Target, a demethylase: MILTFTTTKPGSLVIVANMEEVSKRLDRFAICDHCRQESGMGYYIAILRLWYCKECYEEWSRIATIRFRGDIPTEERNYREMIDRLKPK

Starting minibinder: SPLENNARFLELILADLLPKLEMQKALVDFLKKSQGLSKEEFAKELENFLKEQGVDTSYIRFTFDDEISDEEAQEIIKLLKERFKEYIKEQQQ

Modelled complex:
Amino acid sequence: MILTFTTTKPGSLVIVANMEEVSKRLDRFAICDHCRQESGMGYYIAILRLWYCKECYEEWSRIATIRFRGDIPTEERNYREMIDRLKPK
Amino acid sequence: SPLENNARFLELILADLLPKLEMQKALVDFLKKSQGLSKEEFAKELENFLKEQGVDTSYIRFTFDDEISDEEAQEIIKLLKERFKEYIKEQQQ
């Protein structure tokens, strides 16, 4: 499974991955947590702890222009927890 | 700032991938040499650098968001370099 790390305009941490592979690794459905539609690519928004489809991620990214300092430790913890679940072995 | 936030997150990611001090020092040198690269060039050269350090890049990719300009990417790289210099200094204490 390929994990893509990407920047965002506000500096939020996002992991991009194939949603079918994520669903197998995490034992979950391959659907967007926001719109509930099946999705080929998943965007893990670490501050939310949610997997969005491309369309929902793009809308979120456009709206989420402000980053709260109090969220940073939580976002980092959420990121590390997800990476530990997804990394090989 | 948003650029500092991005630099901090890249520091987090790269520190996890490069646990040895020698790899971290090599990263600082790589970031110095990355001045002037486009976003796409940097992403490719970073992947090559990670491979040279023995990092398994078969499961990891990095990219700059399309809305980050080349100028903003260069500032992120500069901030990342300075942050990693400080990270290394703290590890040596």

All structures and effects described here were computed, and none was confirmed by experiment.

## Step 1: Asn6Leu

Asn6Leu replaced a residue in the binder's first helix that lay against target Thr7 and hydrogen-bonded to the backbone of target Thr8. For predicted binding, the mutation was highly detrimental. No reliable binding arrangement emerged, plausibly because a leucine side chain cannot make that hydrogen bond.

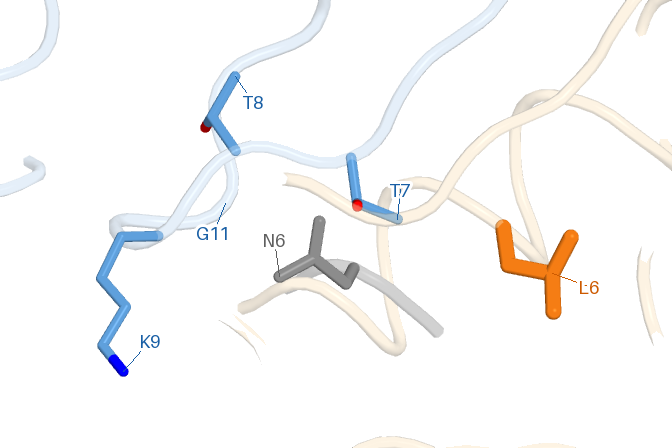
Asn6Leu overlaid on the earlier pose, with the old side chain gray, the new one orange and target Thr7, Thr8, Lys9 and Gly11 blue. Here and below, any dashes link polar atoms that lie close in one sampled model; only those that persist from model to model count as bonds in the text.

## Step 2: Phe62His

Phe62His altered a ring on the binder's strand that rested on target Phe5 and Thr7. Swapping it in left a much weaker predicted binder. The complex could not be modelled with confidence; histidine may be too polar for this patch.

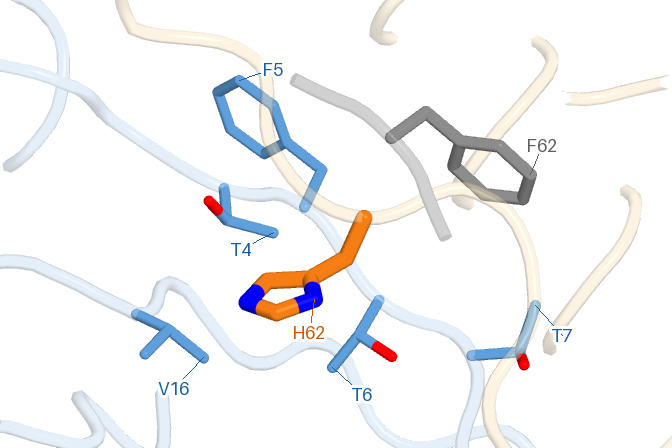
Phe62His overlaid on the earlier pose, near target Phe5 and Thr7.

## Step 3: Asn6His/Arg61Ser/Glu72Asp

This step changed binder Asn6, bonded to target Thr8; Arg61, which touched target Ile2 and Thr4 and paired with the target's backbone; and Glu72, salt-bridged to target Lys9. For this variant, computed affinity declined sharply. Its placement was uncertain, and no single mutation could be blamed.

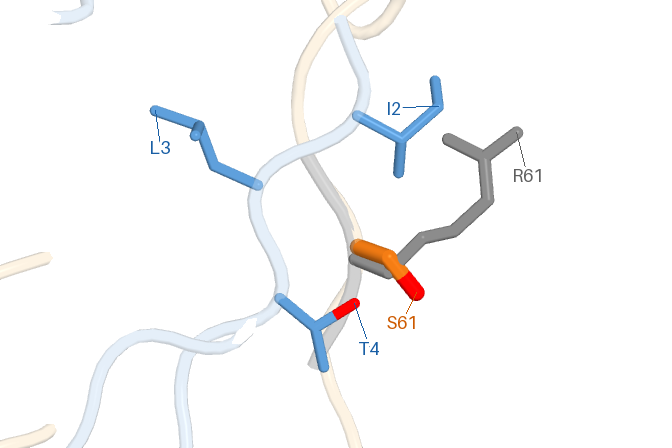
Arg61Ser with target Ile2, Leu3 and Thr4.

## Step 4: Glu11Met/Met23Gln/Tyr59Trp

Binder Glu11 and Met23 had no consistent target contact, while loop residue Tyr59 touched target Leu3 and Pro88 and paired with the Leu3 backbone. Placed in the running best, the mutations shifted predicted binding very favorably, and all three were carried forward. Trp59 kept the tyrosine's contacts and added target Lys87. Its larger ring probably covered this surface better, though it was not tested alone.

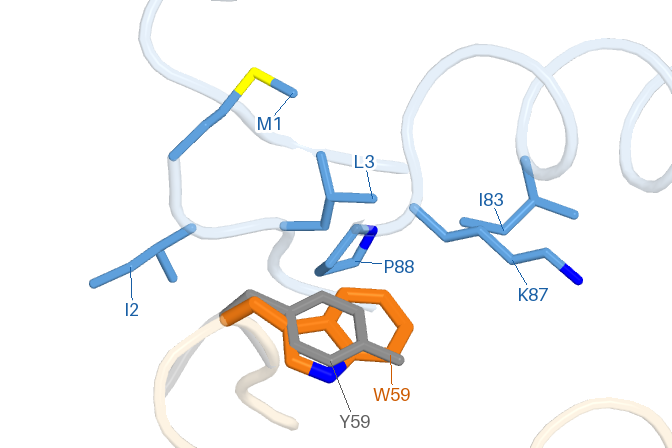
Tyr59Trp with target Leu3, Ile83, Lys87 and Pro88.

## Step 5: Leu10Met/Ile60Lys/Ile76Val

Binder Leu10 sat against target Thr7, Ile60 met target Phe5, and Ile76 grazed target Thr7. Together the mutations greatly worsened modelled binding. Lys60 still reached Phe5, but Met10 and Val76 made no lasting contact, and the binder's backbone pairing with Thr7 was lost. A charge beside the hydrophobic Phe5 may have unsettled the strand.

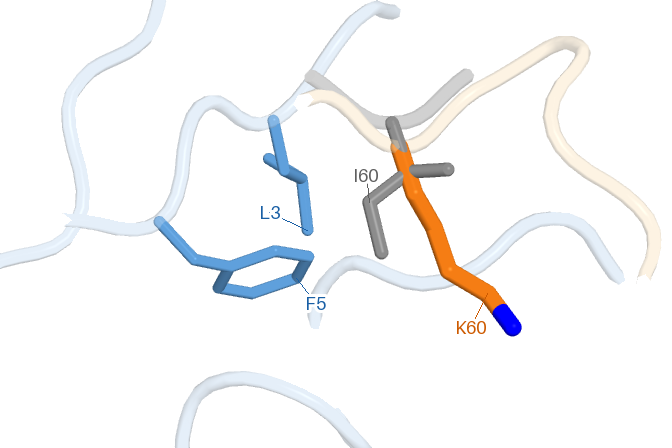
Ile60Lys with target Leu3 and Phe5.

## Step 6: Asn5Phe/Leu10Tyr/Ile13Leu

In the binder's first helix, Asn5 touched target Gly11 and Ile72, Leu10 target Thr7, and Ile13 target Phe5 and Tyr79. As far as predicted binding went, the set was very harmful. Phe5 of the binder added target Arg67 and Arg69, and binder Leu13 kept the old partners, but Tyr10 lost Thr7. The bulky rings perhaps displaced the helix.

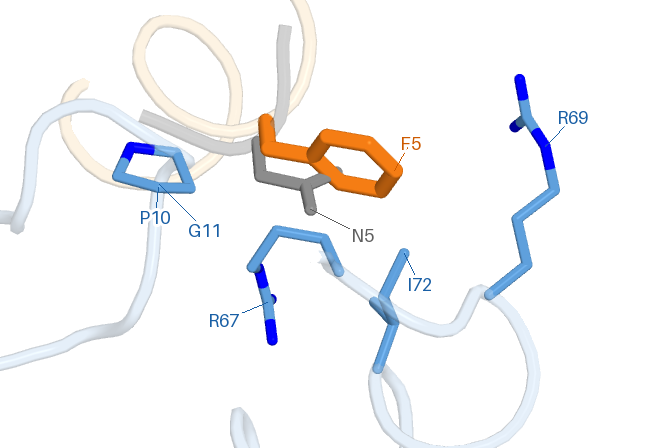
Asn5Phe with target Gly11, Arg67, Arg69 and Ile72.

## Step 7: Ile76Lys

Ile76Lys changed a residue in the binder's fourth helix that only brushed target Thr7. The swap left a far weaker binder in the prediction. Lys76 skimmed target Lys9, and binder Asn6 lost its bond to target Thr8. Charge repulsion or poorer packing within the binder could have been responsible.

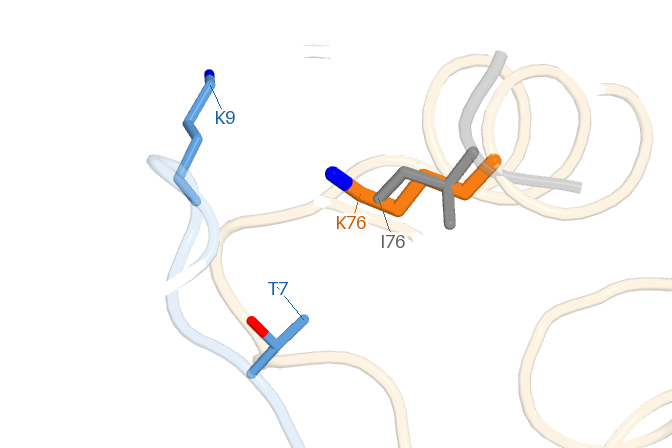
Ile76Lys with target Thr7 and Lys9.

## Step 8: Phe9Met

Phe9Met replaced a ring on the binder's first helix that nestled among target Ser12, Leu13, Ile72 and Glu75. Predicted affinity declined. Met9 kept only Leu13 of these and reached target Thr7 and Tyr79 instead, suggesting that a flexible chain filled the site less well than a flat ring.

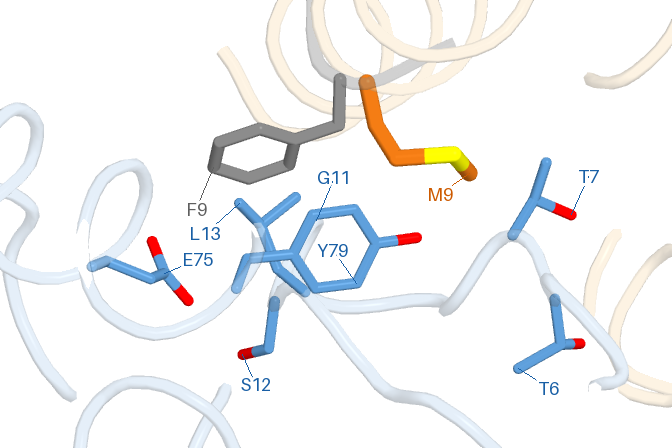
Phe9Met with target Thr7, Ser12, Leu13, Glu75 and Tyr79.

## Step 9: Leu3Glu/Asn5Leu/Leu21Glu

Binder Leu3 and Leu21 had no stable target partners, whereas Asn5 met target Gly11 and Ile72. In the running best, these mutations shifted computed binding unfavorably. Leu5 kept those contacts and added target Arg67, so the contacts did not explain the decline.

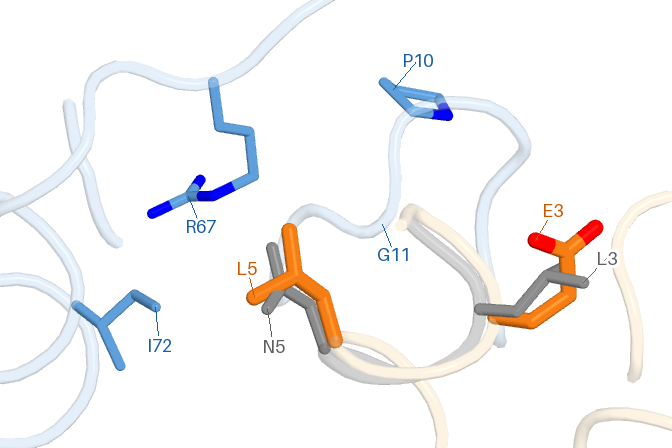
Asn5Leu and Leu3Glu with target Pro10, Gly11, Arg67 and Ile72.

## Step 10: Ser58Met

Ser58Met lengthened a binder loop residue in marginal contact with target Ile2. It worsened predicted binding severely. Met58 still only grazed Ile2, while binder Thr63 and Asp65 lost their backbone bonds to target Thr7. The loop may help to align the strand that follows it.

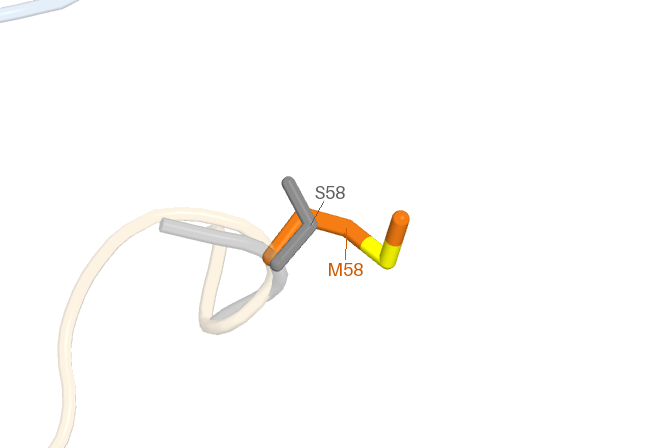
Ser58Met, with no target residue close enough to be drawn.

## Step 11: Ile13Ala

Ile13Ala trimmed a side chain in the binder's first helix that leaned on target Phe5 and Tyr79. For modelled binding it was beneficial, and it joined the running best. Ala13 kept only Phe5, but binder Phe9 and Leu10 now reached that ring too, as Ile60 withdrew from it. Binder Arg8 also regained a salt bridge to target Glu76. The smaller residue probably let the helix settle more snugly.

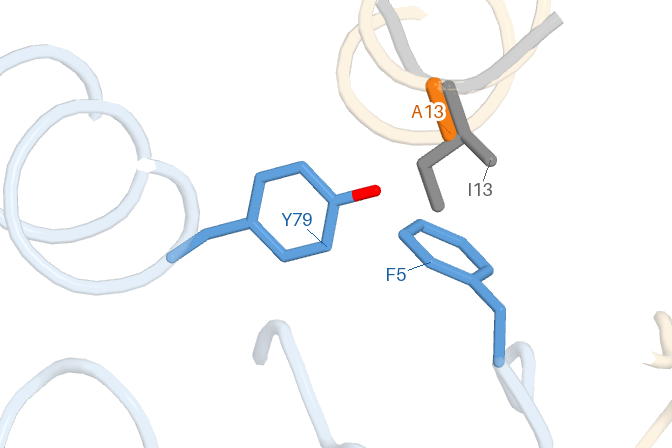
Ile13Ala with target Phe5 and Tyr79.

## Step 12: Asn5Ile/Trp59Phe/Thr63Glu

Binder Asn5 touched target Gly11 and Ile72; Trp59 covered target Leu3, Ile83, Lys87 and Pro88; and Thr63 paired with the backbone of target Phe5 and Thr7. Swapping all three gave a much weaker predicted binder. Ile5 added target Arg67, Phe59 traded Ile83 for target Leu86, and Glu63 lost the Thr7 bond. Frayed strand pairing was one possible cause.

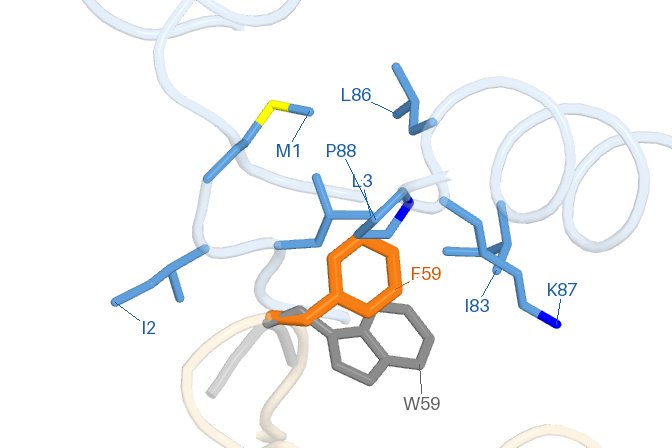
Trp59Phe with target Leu3, Ile83, Leu86, Lys87 and Pro88.

## Step 13: Asn5Gly

Asn5Gly removed the binder side chain lying against target Gly11 and Ile72. Computed affinity fell steeply. Gly5 scarcely reached Gly11, and binder Phe9 shifted away from target Ser12, Ile72 and Glu75. Glycine likely both gave up packing and loosened the helix.

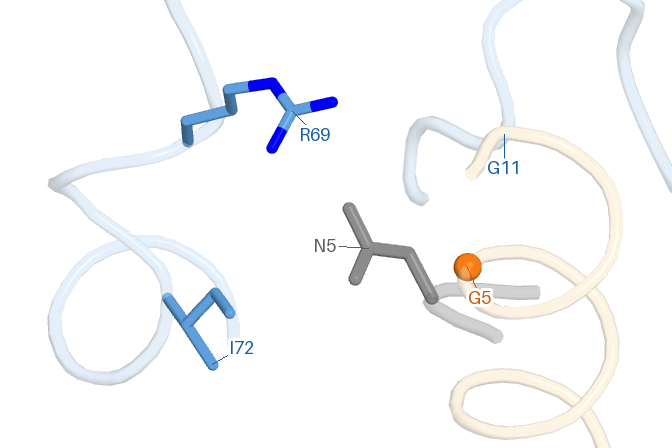
Asn5Gly with target Gly11, Arg69 and Ile72.

## Step 14: Asn6Asp/Leu12Glu/Arg61Glu

Binder Asn6 bonded to target Thr8, Leu12 lay across target Glu76, Tyr79 and Arg80, and Arg61 rested on target Ile2 and Thr4. Placed in the running best, the mutations shifted predicted binding very unfavorably. No dependable complex was obtained. Repulsion between binder Glu12 and target Glu76 may have contributed.

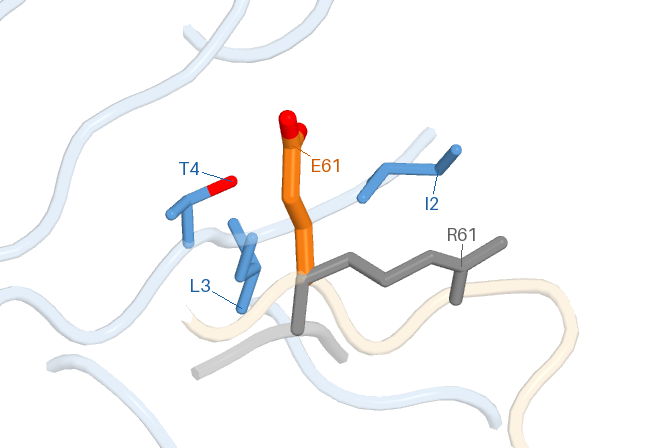
Arg61Glu overlaid on the earlier pose, near target Ile2, Leu3 and Thr4.

## Step 15: Asn6Pro/Leu12Asn/Ile60Leu

Binder Asn6 engaged target Thr7 and Thr8, Leu12 sat on the target helix around Tyr79, and Ile60 just brushed target Leu3. This combination made modelled binding far worse. Pro6 touched target Lys9 instead, Asn12 only grazed target Glu76, and Leu60 reached target Phe5. Losing both the Thr8 hydrogen bond and the Leu12 packing probably unseated the binder's helix.

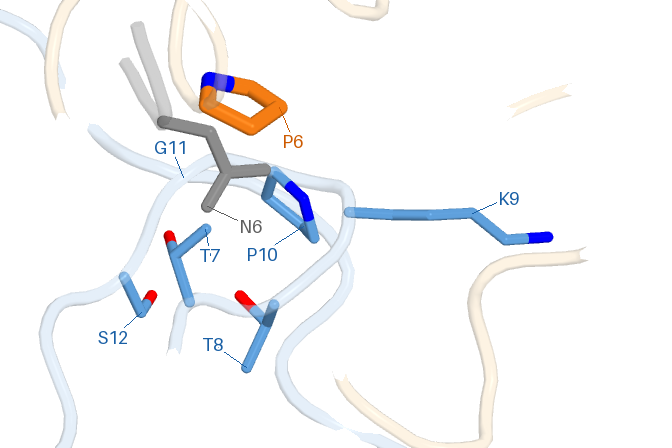
Asn6Pro with target Thr7, Thr8 and Lys9.

## Step 16: Leu10Ile

Leu10Ile reshaped a binder side chain resting on target Phe5 and Thr7. As far as predicted binding went, it was detrimental. Ile10 made only faint contact with either, suggesting that branching next to the backbone fitted this site less well than leucine's shape.

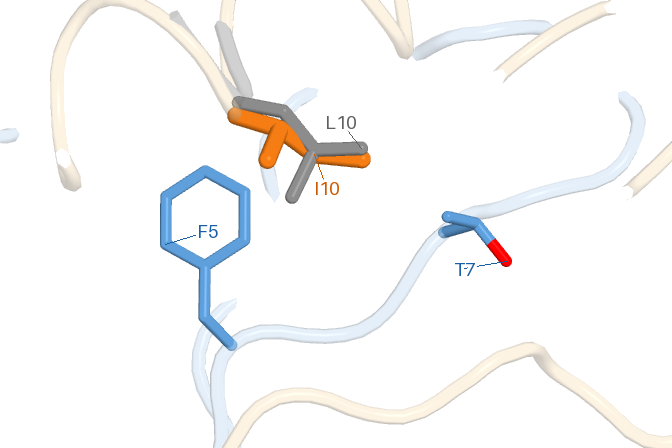
Leu10Ile with target Phe5 and Thr7.

## Step 17: Arg8Tyr/Leu12Phe/Asp65Thr

Binder Arg8 touched target Ile72 and salt-bridged to target Glu76, Leu12 met target Glu76, Tyr79 and Arg80, and Asp65 hydrogen-bonded to target Thr7 and Tyr57. The swaps left a far weaker predicted binder. Phe12 kept the same partners, but Tyr8 replaced the salt bridge with a hydrogen bond, and Thr65 moved to target Thr6. The lost polar contacts may have mattered most.

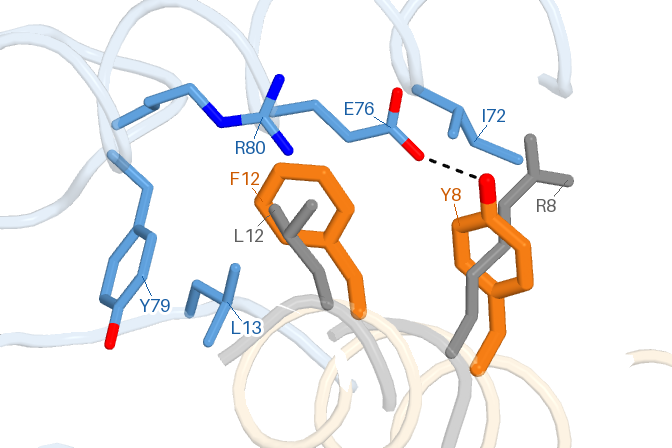
Leu12Phe and Arg8Tyr with target Ile72, Glu76, Tyr79 and Arg80.

## Step 18: Phe62Tyr

Phe62Tyr added a hydroxyl to the binder ring beside target Phe5. Modelled affinity dropped sharply. Tyr62 kept that contact, but binder Phe9 lost it, and Asn5 left target Gly11 and Ile72. As with histidine, the site seemed intolerant of a polar group.

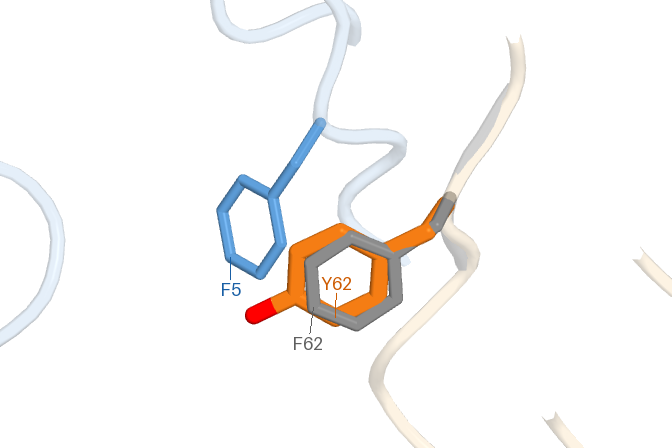
Phe62Tyr with target Phe5.

## Step 19: Asn6Thr

Asn6Thr shortened the binder residue that touched target Thr7 and bonded to the backbone of target Thr8. In the running best, it shifted computed binding strongly for the worse. Binder Thr6 hydrogen-bonded to Thr7 but no longer to Thr8, which apparently required the reach of asparagine's amide.

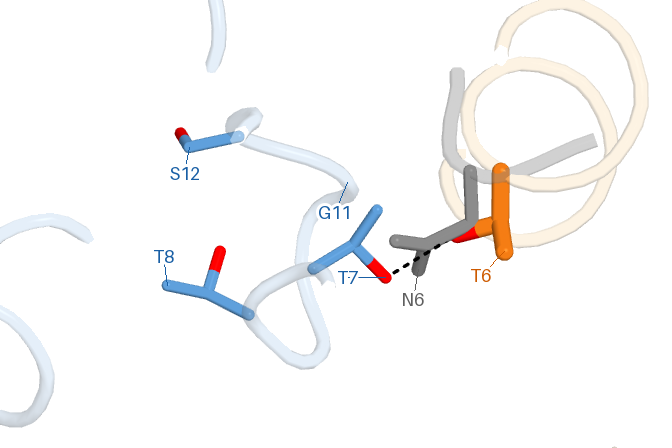
Asn6Thr with target Thr7, Thr8, Gly11 and Ser12.

## What this target wants from a binder

The best design overall carried Glu11Met/Ile13Ala/Met23Gln/Tyr59Trp and was predicted to bind far better than the start, with a confidently modelled interface.

Final sequence: SPLENNARFLMLALADLLPKLEQQKALVDFLKKSQGLSKEEFAKELENFLKEQGVDTSWIRFTFDDEISDEEAQEIIKLLKERFKEYIKEQQQ

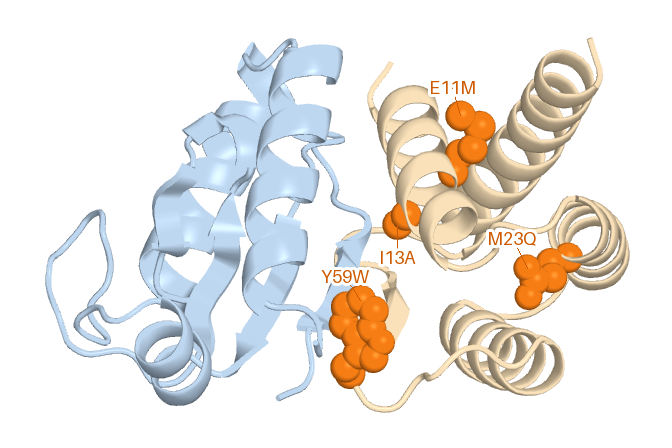
The final complex, with the target pale blue, the binder pale orange and the mutated side chains as orange spheres.

The predictions favored a binder whose backbone at positions 59, 61, 63 and 65 paired with target Leu3, Phe5 and Thr7. Along this stretch they preferred a nonpolar phenylalanine at 62 and probably a large tryptophan at 59, although that arrived with other mutations.

In the binder's first helix, they favored asparagine at 5 and especially at 6, where it bonded to the backbone of target Thr8. They also favored an aromatic ring at 9, leucine at 10 and a small alanine at 13, all gathered around target Phe5. Binder Arg8 and hydrophobic Leu12 appeared to suit the target helix around Glu76, but were changed only in combinations.

The predictions argued against polar rings at binder position 62, glycine at 5 and every replacement tried at 6. Even positions with little target contact were sensitive, since methionine at 58 and lysine at 76 each greatly weakened predicted binding.